This site poses a problem of mixed charge. The target, Thioredoxin (the chain shown may be only one domain of it), presents a largely acidic face broken by a few basic residues and by small greasy patches. A binder therefore has to supply positive charge in most places, negative charge in a few, and well-fitted nonpolar or aromatic side chains in between. The binder was an antibody Fv. Structures and binding outcomes alike were computed, and nothing here has been measured, so whether any of these designs really binds is unknown.

Target sequence: MKFEQPDDIQLDGLAERLDGLEETWGNALEKNLIEMNLDPNLKHSVIFIDNLETRVFCCEECDHWRRVEIRVYNEIADRKMCEDCDENY
Starting design, heavy then light chain: VH: QVQLVQSGAEVRKPGASVTVSCKTSGYTFTEYRMVWVRQAPGQGLEWMGVINPEKDLTYFAQKFKGRVTLTRDTSTSTVFMELSSLRSDDTAIYYCARVAKLEGGRYTPNALDFWGQGTLVTVSS VL: DIVMTQSPLSLPVTPGEAASISCRSSQSLVRKFDINVLDWYLQKPGQSPQLLIYLASFRFTGVPHRFSGSGSGTEFTLKISRVEAEDVGVYYCMQQKFTGTFGQGTKVEIK

Computed backbone of the complex, before any changes:
Amino acid sequence: MKFEQPDDIQLDGLAERLDGLEETWGNALEKNLIEMNLDPNLKHSVIFIDNLETRVFCCEECDHWRRVEIRVYNEIADRKMCEDCDENY
Amino acid sequence: QVQLVQSGAEVRKPGASVTVSCKTSGYTFTEYRMVWVRQAPGQGLEWMGVINPEKDLTYFAQKFKGRVTLTRDTSTSTVFMELSSLRSDDTAIYYCARVAKLEGGRYTPNALDFWGQGTLVTVSS
Amino acid sequence: DIVMTQSPLSLPVTPGEAASISCRSSQSLVRKFDINVLDWYLQKPGQSPQLLIYLASFRFTGVPHRFSGSGSGTEFTLKISRVEAEDVGVYYCMQQKFTGTFGQGTKVEIK
């Protein structure tokens, strides 16, 4: 069964809740989806993840949620990270 | 067949430098990162650094920054590890190991799938 | 820095018995998609290390099914369902967010 997807207003609200958090990807998503009365299993939905990641992402280096405008690809780590973490390479 | 073949054992005095080579075959050299790991006698494994041979980009564990250099020659598919200002506690077997490209669902692993045979570096006064 | 702690450090086993090795991380190893970035290696006597398990539970190609990995977050286990003579050696866990850190190793011996 497919999960009902959040609309753009809900996605923007979720992104605002996530931006600046210092929590791991799974914990941050589950907690904030529940608090917004959304299905926490959305974290397994490719469509949901793709839509959310047009707005915010969790940096895999520091576990900080950041706006996608500062997301970069690091060639030595072979991963996407925030610009602040990239500068340490 | 993937192979990582390292240069032979080395003996050095404290304060000197050593270079260990790792020649690769059986895969496209520039498509895989390479990690260096060492193992002091009777001790565990210690991660030293990594090179992206396509871009000639490197990164080192804090303990080794300033003393370790990784370089490569793409024409011979070879990586060179140089350790400088040697101390007696640098006596170890040094390994090169390839960073795998394995299936992990939607996540790309960084596991080390093929290892060189190891090179003993002995530092003695 | 992430500290990896293994237990036991020495594990004498009788051939055919099960073995269990624990690995604890000082920080959570959970990444995107609930993946845990923890690998297991075996170093047989006189040999280079070899990859057994990656991302906590994925068996590397050619590794016998008697090896299995489990765990999440900070606690991980490698199990060998029936130990064989060829399984003797030192087992290492390694976290691999990017710069790897190995545990101290668990020496498995036949008693």
């Amino acid at each position: 069964m497919k999960f009902e997807q959040p609309d753009d207003i809900q996605l923007d609200g979720l992104a605002e809740r996530l931006d600046g958090l210092e929590e791991t990807w799974g914990n941050a998503l589950e907690k904030n989806l529940i608090e917004m009365n959304l299905d926490p299993n959305l974290k397994h939905s490719v469509i949901f993840i793709d839509n959310l990641e047009t707005r915010v992402f969790c940096c895999e280096e520091c576990d900080h949620w950041r706006r996608v405008e500062i997301r970069v690809y690091n060639e030595i780590a072979d991963r996407k990270m925030c610009e602040d973490c990239d500068e340490n390479y | 067949q993937v192979q990582l073949v390292q240069s032979g054992a080395e003996v050095r005095k404290p304060g000197a430098s050593v270079t260990v080579s790792c020649k690769t075959s059986g895969y496209t050299f520039t498509e895989y990162r390479m990690v260096w790991v060492r193992q002091a006698p009777g001790q565990g494994l210690e991660w030293m650094g990594v090179i992206n041979p396509e871009k000639d980009l490197t990164y080192f564990a804090q303990k080794f920054k300033g003393r370790v250099t990784l370089t490569r020659d793409t024409s011979t598919s070879t990586v060179f590890m140089e350790l400088s200002s040697l101390r007696s506690d640098d006596t170890a077997i040094y390994y090169c190991a390839r960073v795998a490209k394995l299936e992990g669902g939607r996540y790309t692993p960084n596991a080390l799938d093929f290892w060189g045979q190891g090179t003993l570096v002995t530092v003695s006064s | 820095d992430i500290v990896m702690t293994q237990s036991p450090l020495s594990l004498p086993v009788t051939p055919g018995e099960a073995a269990s090795i624990s690995c604890r991380s000082s920080q959570s190893l959970v990444r995107k998609f609930d993946i845990n970035v923890l690998d297991w290696y075996l170093q047989k006597p006189g040999q280079s290390p070899q990859l057994l398990i990656y991302l906590a539970s994925f068996r590397f190609t050619g590794v016998p099914h008697r090896f299995s990995g489990s765990g999440s977050g900070t606690e991980f286990t490698l199990k060998i369902s029936r130990v064989e003579a060829e399984d003797v050696g030192v087992y290492y866990c390694m976290q691999q967010k990017f710069t790897g850190t190995f545990g101290q190793g668990t020496k498995v011996e036949i008693k």

Numbering runs sequentially along each chain. Residues marked heavy or light belong to the binder; the rest belong to the target. In the starting model, the heavy chain covered Glu75, Ile76, Ala77 and Tyr89, with heavy Tyr107 reaching Glu60 and Arg79. The light chain placed Arg31, Lys32 and Lys97 against Glu60, Asp63 and Glu53, set light Asp34 against Lys43, and packed two phenylalanines, light Phe33 on Trp25 and Ile49, and light Phe98 on Ile76, Ala77 and Tyr89.

## Heavy R33S and Y59R

The first design changed two heavy-chain residues of the starting parent. Arg33, in CDR-H1, hydrogen-bonded to the backbone of the target's Ile76 and Ala77. Tyr59, in CDR-H2, packed on the target's Tyr89. Compared with the parent, heavy R33S with Y59R was predicted to reduce affinity for the target by a wide margin, and the parent was kept. The model gave no trustworthy placement for either new side chain. A likely reason is that serine is too short to replace arginine's reach, while arginine lacks tyrosine's aromatic ring.

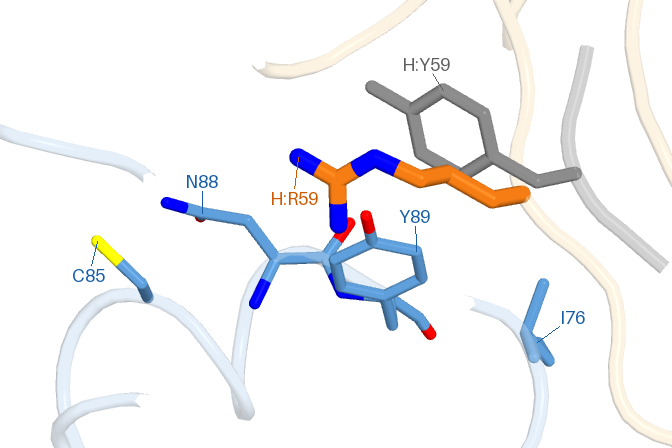
Close-up of heavy Y59R, with the old side chain gray, the new one orange and the target's Ile76, Cys85, Asn88 and Tyr89 blue. The close-ups each come from a single predicted structure, whose polar contacts are dashed; the discussion ignores those that don't recur across predictions.

## Heavy L57F and T58W

Both mutations fell in CDR-H2. Heavy Leu57 packed on the target's Ile76, and its neighbor heavy Thr58 only grazed that same residue. Binding was evaluated computationally for heavy L57F with T58W, which hurt predicted binding badly, so the parent stayed in place. Neither new contact could be read with confidence. Both replacements are much larger than the originals, and this stretch may have lacked room for the added bulk, though the pair was never separated.

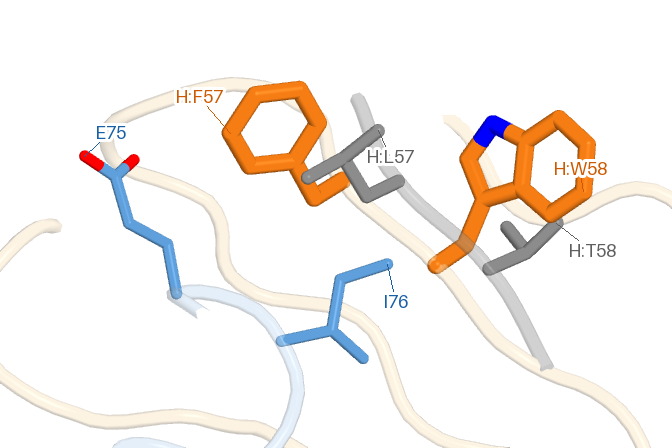
Close-up of heavy L57F and T58W beside the target's Glu75 and Ile76.

## Heavy I51L, heavy R106H and light R31M

Heavy Ile51, in CDR-H2, made slight contact with the target's Ile76, and heavy Arg106, in CDR-H3, was just as marginal near Val46 and Ile49. Light Arg31, in CDR-L1, did far more: it hydrogen-bonded to the backbone of Glu60, packed on that residue and formed a salt bridge with Asp63. Put simply, heavy I51L and R106H with light R31M made this binder stick to the target less tightly, by prediction. The drop was plain, and the parent did not change. The new contacts were not resolved reliably. Methionine has no charge to offer Asp63, which probably contributed.

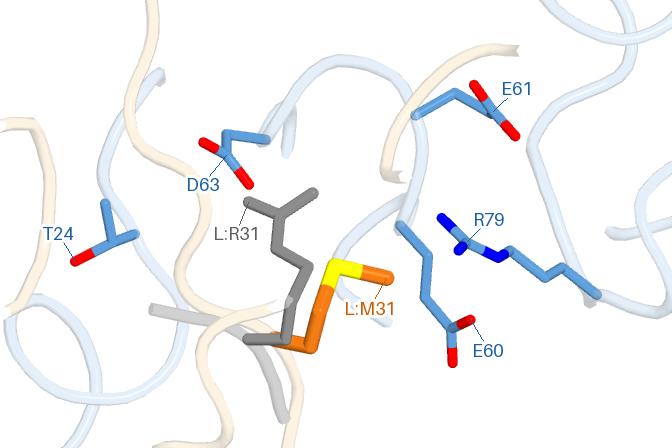
Close-up of light R31M with the target's Thr24, Glu60, Glu61, Asp63 and Arg79.

## Heavy R106Y, heavy Y107W and light R31L

This design returned to heavy Arg106 and light Arg31, whose contacts were as just described, and added heavy Tyr107. That CDR-H3 tyrosine hydrogen-bonded to the target's Glu60 and packed on Arg79. The triple variant's predicted grip on the target was much looser than before, and the parent was retained. No dependable contacts emerged for the three replacements. Two positive charges had been removed opposite a mostly acidic surface, a plausible cause, but the share owed to heavy Y107W cannot be told.

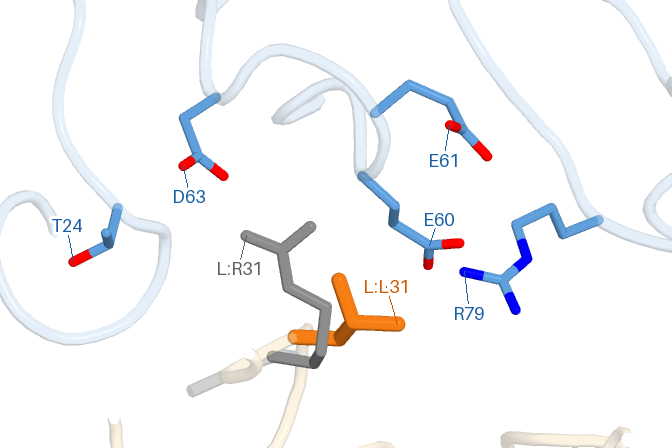
Close-up of light R31L with the target's Thr24, Glu60, Glu61, Asp63 and Arg79.

## Heavy T58V and light K32G

Heavy Thr58 still had only its faint touch on the target's Ile76. Light Lys32, in CDR-L1, was busier, packing on Trp25 and forming a salt bridge with Glu53. Introduced into this binder, heavy T58V with light K32G was a severe setback for predicted binding, and the parent carried on unchanged. The modelled positions of the new residues were too uncertain to interpret. Glycine has no side chain with which to answer Glu53 or cover Trp25, so light K32G is the likelier culprit, although it was not tested alone.

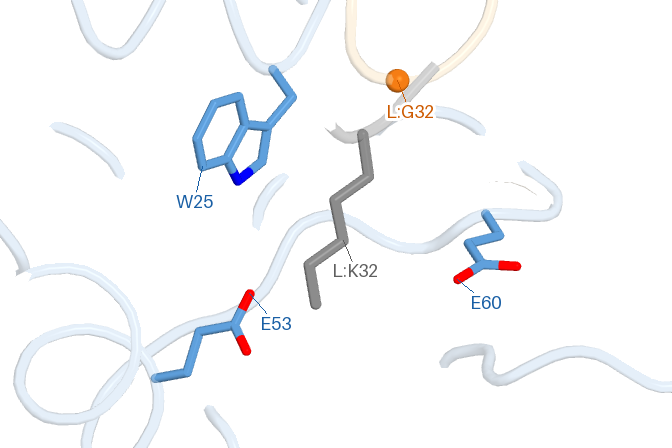
Close-up of light K32G with the target's Trp25, Glu53 and Glu60.

## Heavy K101R and P109D

Two CDR-H3 residues changed here, and neither heavy Lys101 nor heavy Pro109 had a steady contact with the target. Compared with the parent, heavy K101R with P109D was predicted to enhance affinity for the target, a plain gain, and this design became the new parent. Heavy Arg101 formed a salt bridge with the target's Asp78, while heavy Asp109 still touched nothing steadily. Heavy Arg33 now packed on Asp78 and heavy Tyr59 on Ile76, though heavy Val50 lost its packing there. The new charge pairing may explain the gain, but the two mutations were not separated.

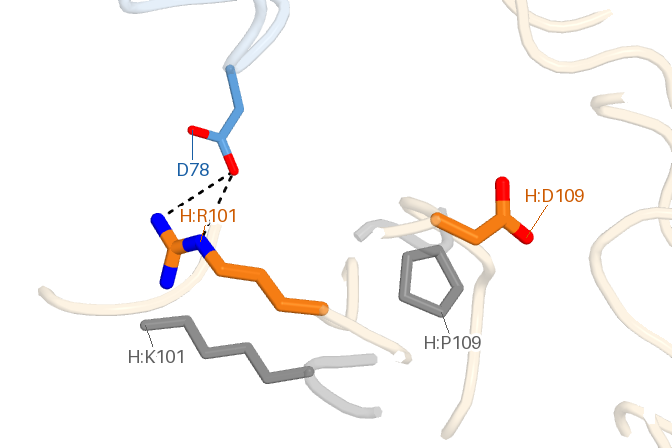
Close-up of heavy K101R and P109D near the target's Asp78.

## Light V30N, F33I and F98W

All three mutations were in the light chain. Val30, in CDR-L1, packed on the target's Thr24; Phe33, in the same loop, packed on Trp25 and Ile49; and Phe98, in CDR-L3, packed on Tyr89. Binding was evaluated by computation for light V30N, F33I and F98W together, which hurt predicted binding greatly. The parent remained the same. None of the replacements was placed with confidence. The set altered size, polarity and aromaticity in several spots at once, so a poorer fit is a reasonable inference, but no single change can be blamed.

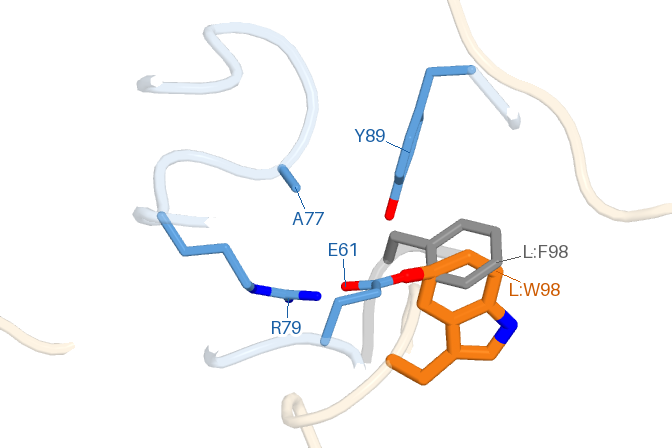
Close-up of light F98W with the target's Glu61, Ala77, Arg79 and Tyr89.

## Heavy R101G and light S28P

Heavy Arg101 held the salt bridge with the target's Asp78 that had arrived with the current parent. Light Ser28, in CDR-L1, had no steady contact. Put simply, heavy R101G with light S28P made this binder stick to the target far less tightly in the predictions, and the parent was not replaced. The model offered no reliable view of either new residue. Glycine cannot pair with Asp78, which fits the loss, but proline may also have disturbed its own loop.

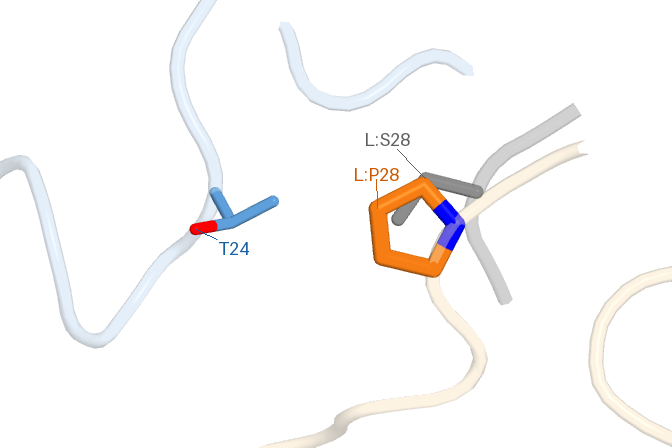
Close-up of light S28P near the target's Thr24.

## Heavy R33W and N52A

Heavy Arg33 hydrogen-bonded to the backbone of the target's Ile76 and packed on Asp78. Heavy Asn52, in CDR-H2, hydrogen-bonded to the backbone of Glu75. The heavy R33W and N52A variant's predicted grip on the target was very much looser than before, so the parent stood. Contacts for the new pair could not be assigned dependably. Tryptophan lacks arginine's positive charge and alanine's side chain cannot hydrogen-bond, so both polar anchors were probably lost.

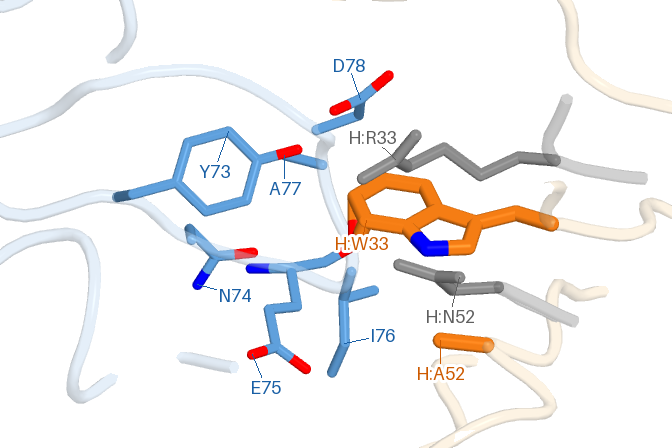
Close-up of heavy R33W and N52A with the target's Tyr73, Asn74, Glu75, Ile76, Ala77 and Asp78.

## Heavy N52H and N110Y

Heavy Asn52 again supplied its hydrogen bond to the backbone of the target's Glu75. Heavy Asn110, in CDR-H3, merely skimmed Ala77, Asp78 and Arg79. Introduced into this binder, heavy N52H with N110Y was a neutral change for predicted binding, and the parent was kept. Heavy His52 had only slight contact with Glu75 and Ile76. Heavy Tyr110 packed on Asp78 and Arg79 and hydrogen-bonded to the backbone of Asp78, while heavy Arg33 gained a hydrogen bond to the backbone of Ala77. Gains in one loop may have offset the loss in the other.

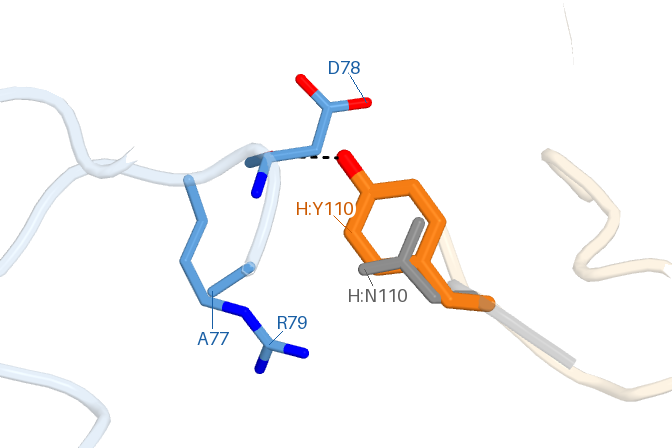
Close-up of heavy N110Y with the target's Ala77, Asp78 and Arg79.

## Light R31K and T99P

Light Arg31 was still bonded to the backbone of the target's Glu60, packed on it and paired with Asp63. Light Thr99, in CDR-L3, had no steady contact. Compared with the parent, light R31K with T99P was predicted to enhance affinity for the target, again plainly, and it became the new parent. Light Lys31 kept the backbone hydrogen bond and the salt bridge; light Pro99 touched nothing steadily. Nearby, light Lys97 exchanged its salt bridge with Asp63 for packing on Glu61, light Phe98 packed on Ile76, and heavy Arg33 formed a salt bridge with Asp78. Lysine preserved the needed charge, but the contacts do not show which mutation brought the gain.

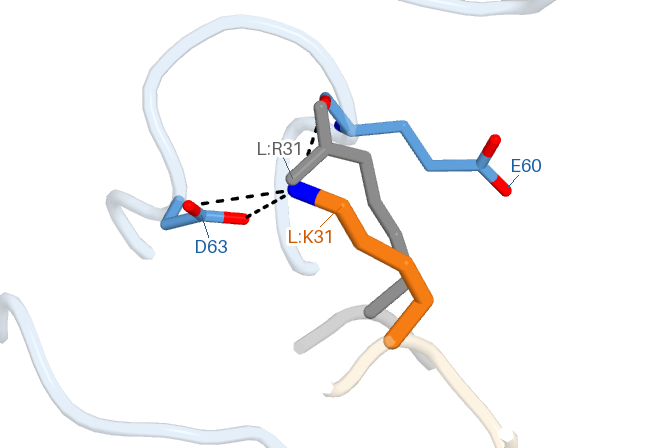
Close-up of light R31K with the target's Glu60 and Asp63.

## Heavy N52T, heavy Y59K and light D34R

Heavy Asn52 and heavy Tyr59 kept their roles, the first bonded to the backbone of the target's Glu75 and the second packed on Tyr89. Light Asp34, in CDR-L1, hydrogen-bonded to the backbone of Gly26 and formed a salt bridge with Lys43. Binding was evaluated computationally for the three mutations together, which hurt predicted binding severely; the parent held. No trustworthy new contacts were modelled. Light D34R set a positive charge where a negative one had faced Lys43, so repulsion is a likely part of the loss.

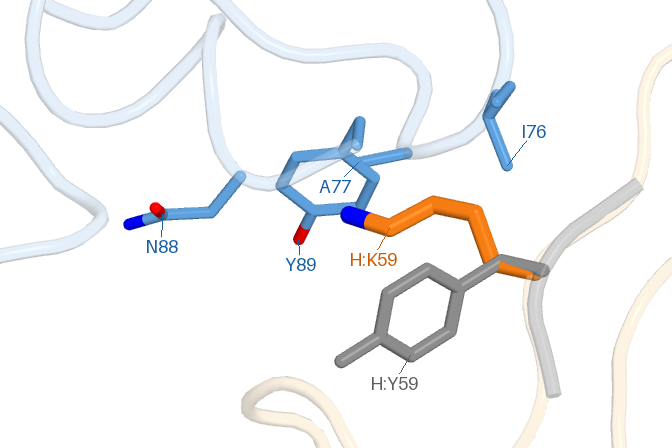
Close-up of heavy Y59K, laid onto the earlier design's pose, with the target's Ile76, Ala77, Asn88 and Tyr89.

## Light F33V and D34G

These neighbors sat together in CDR-L1. Light Phe33 packed on the target's Trp25 and Ile49, and light Asp34 kept its bonds to Gly26 and Lys43. Put simply, light F33V with D34G made this binder stick to the target much less tightly, as predicted, and the parent was unchanged. Light Val33 packed on Trp25, Lys43 and His44 but no longer on Ile49, and light Gly34 had no steady contact. The missing negative charge opposite Lys43 probably mattered, as may the smaller side chain at 33.

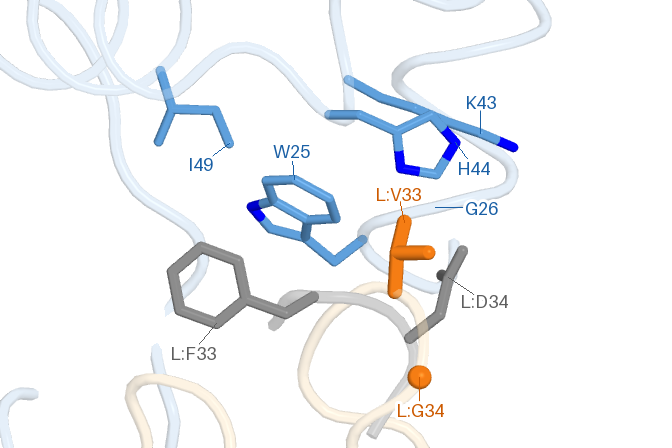
Close-up of light F33V and D34G with the target's Trp25, Gly26, Lys43, His44 and Ile49.

## Heavy K55L, heavy N110R and light F98H

Heavy Lys55, in CDR-H2, packed on the target's Glu75 and formed a salt bridge with it. Heavy Asn110 only brushed Ala77 and Asp78, while light Phe98 packed on Ile76, Ala77 and Tyr89. The triple variant's predicted grip on the target was plainly tighter than before, and it became the parent. Heavy Leu55 kept the packing on Glu75, and heavy Arg33 now formed a salt bridge there. Heavy Arg110 hydrogen-bonded to the backbone of Asp78 and formed a salt bridge with it, despite lying close to the like-charged Arg79. Light His98 kept all of phenylalanine's packing and added a hydrogen bond to Tyr89. The added polar contacts may account for the gain, but its division among the three is unknown.

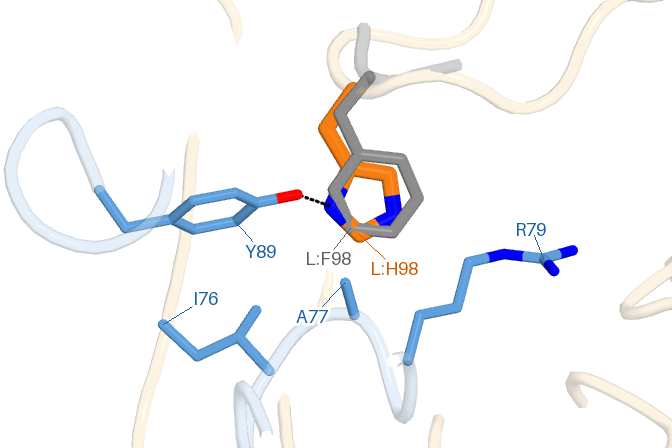
Close-up of light F98H with the target's Ile76, Ala77, Arg79 and Tyr89.

## Heavy T108L and light D34Y

Heavy Thr108, in CDR-H3, had only a trace of contact with the target's Arg79. Light Asp34 still served Gly26 and Lys43. Introduced into this binder, heavy T108L with light D34Y was a clear setback for predicted binding, and the parent stayed. Heavy Leu108 had no steady contact. Light Tyr34 packed on Trp25, Gly26, Lys43 and His44 and hydrogen-bonded to Lys43. Even so, neutral tyrosine could not restore the salt bridge, which may be why wider packing did not compensate.

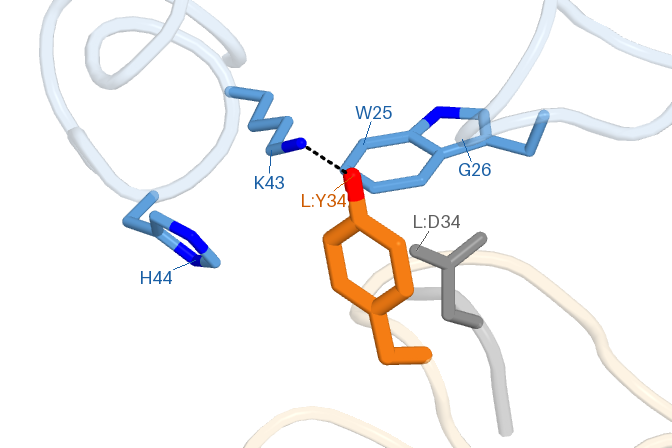
Close-up of light D34Y with the target's Trp25, Gly26, Lys43 and His44.

## Heavy L57V and Y59V

Heavy Leu57 packed on the target's Glu75 and Ile76, and heavy Tyr59 on Ile76 and Tyr89. Compared with the parent, heavy L57V with Y59V was predicted to reduce affinity for the target by a large margin, and it was not carried forward. Heavy Val57 kept Ile76 but lost Glu75; heavy Val59 still packed on both of its partners. Elsewhere, heavy Tyr107 lost its hydrogen bond to Arg79 and light His98 its packing on Ile76. Two smaller side chains probably filled this patch less well.

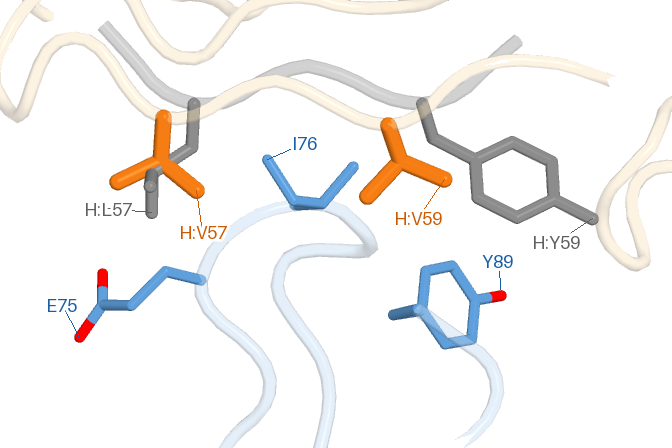
Close-up of heavy Y59V and L57V with the target's Glu75, Ile76 and Tyr89.

## The best design and what this target wants

The overall best was the parent that came from heavy K55L and N110R with light F98H. It also carried heavy K101R and P109D and light R31K and T99P, and was predicted to bind far better than the starting design, with moderate confidence in its modelled interface.

Final design, heavy then light chain: VH: QVQLVQSGAEVRKPGASVTVSCKTSGYTFTEYRMVWVRQAPGQGLEWMGVINPELDLTYFAQKFKGRVTLTRDTSTSTVFMELSSLRSDDTAIYYCARVARLEGGRYTDRALDFWGQGTLVTVSS VL: DIVMTQSPLSLPVTPGEAASISCRSSQSLVKKFDINVLDWYLQKPGQSPQLLIYLASFRFTGVPHRFSGSGSGTEFTLKISRVEAEDVGVYYCMQQKHPGTFGQGTKVEIK

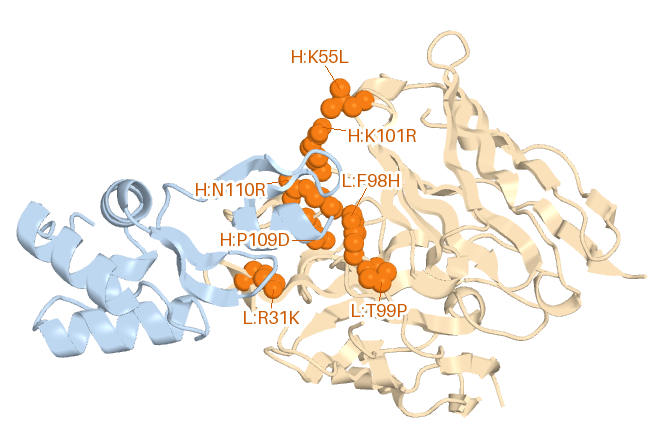
The whole final complex, target pale blue and binder pale orange, with the side chains that differ from the start shown as orange spheres.

The predictions favor positive charge against the acidic surface. Heavy Arg33, Arg101 and Arg110 gather around Asp78, with heavy Arg33 also reaching Glu75. Light 31 seems to need a charged side chain for Glu60 and Asp63: lysine was accepted, whereas methionine and leucine appeared only in weaker designs. Light Lys32 is best kept for Glu53 and Trp25.

Light 34 calls for the opposite charge. Aspartate answers Lys43, and arginine, glycine and tyrosine all came in losing combinations.

Between the charges, fit matters. Heavy Leu57 and Tyr59 cover Ile76 and Tyr89, and the changes tried there, larger or smaller at 57 and charged or small at 59, all accompanied large predicted losses. Light Phe33 suits Trp25 and Ile49 better than the smaller aliphatics appeared to. At light 98, histidine joined a gain and tryptophan a loss. Heavy Asn52 is worth keeping for the backbone of Glu75, though histidine was tolerated in one pairing.

What to avoid, on these predictions, is stripping charge from the anchors, reversing it near Lys43, or resizing the side chains over Ile76. Since every design changed at least two residues, these remain leanings about positions, not proof about single mutations.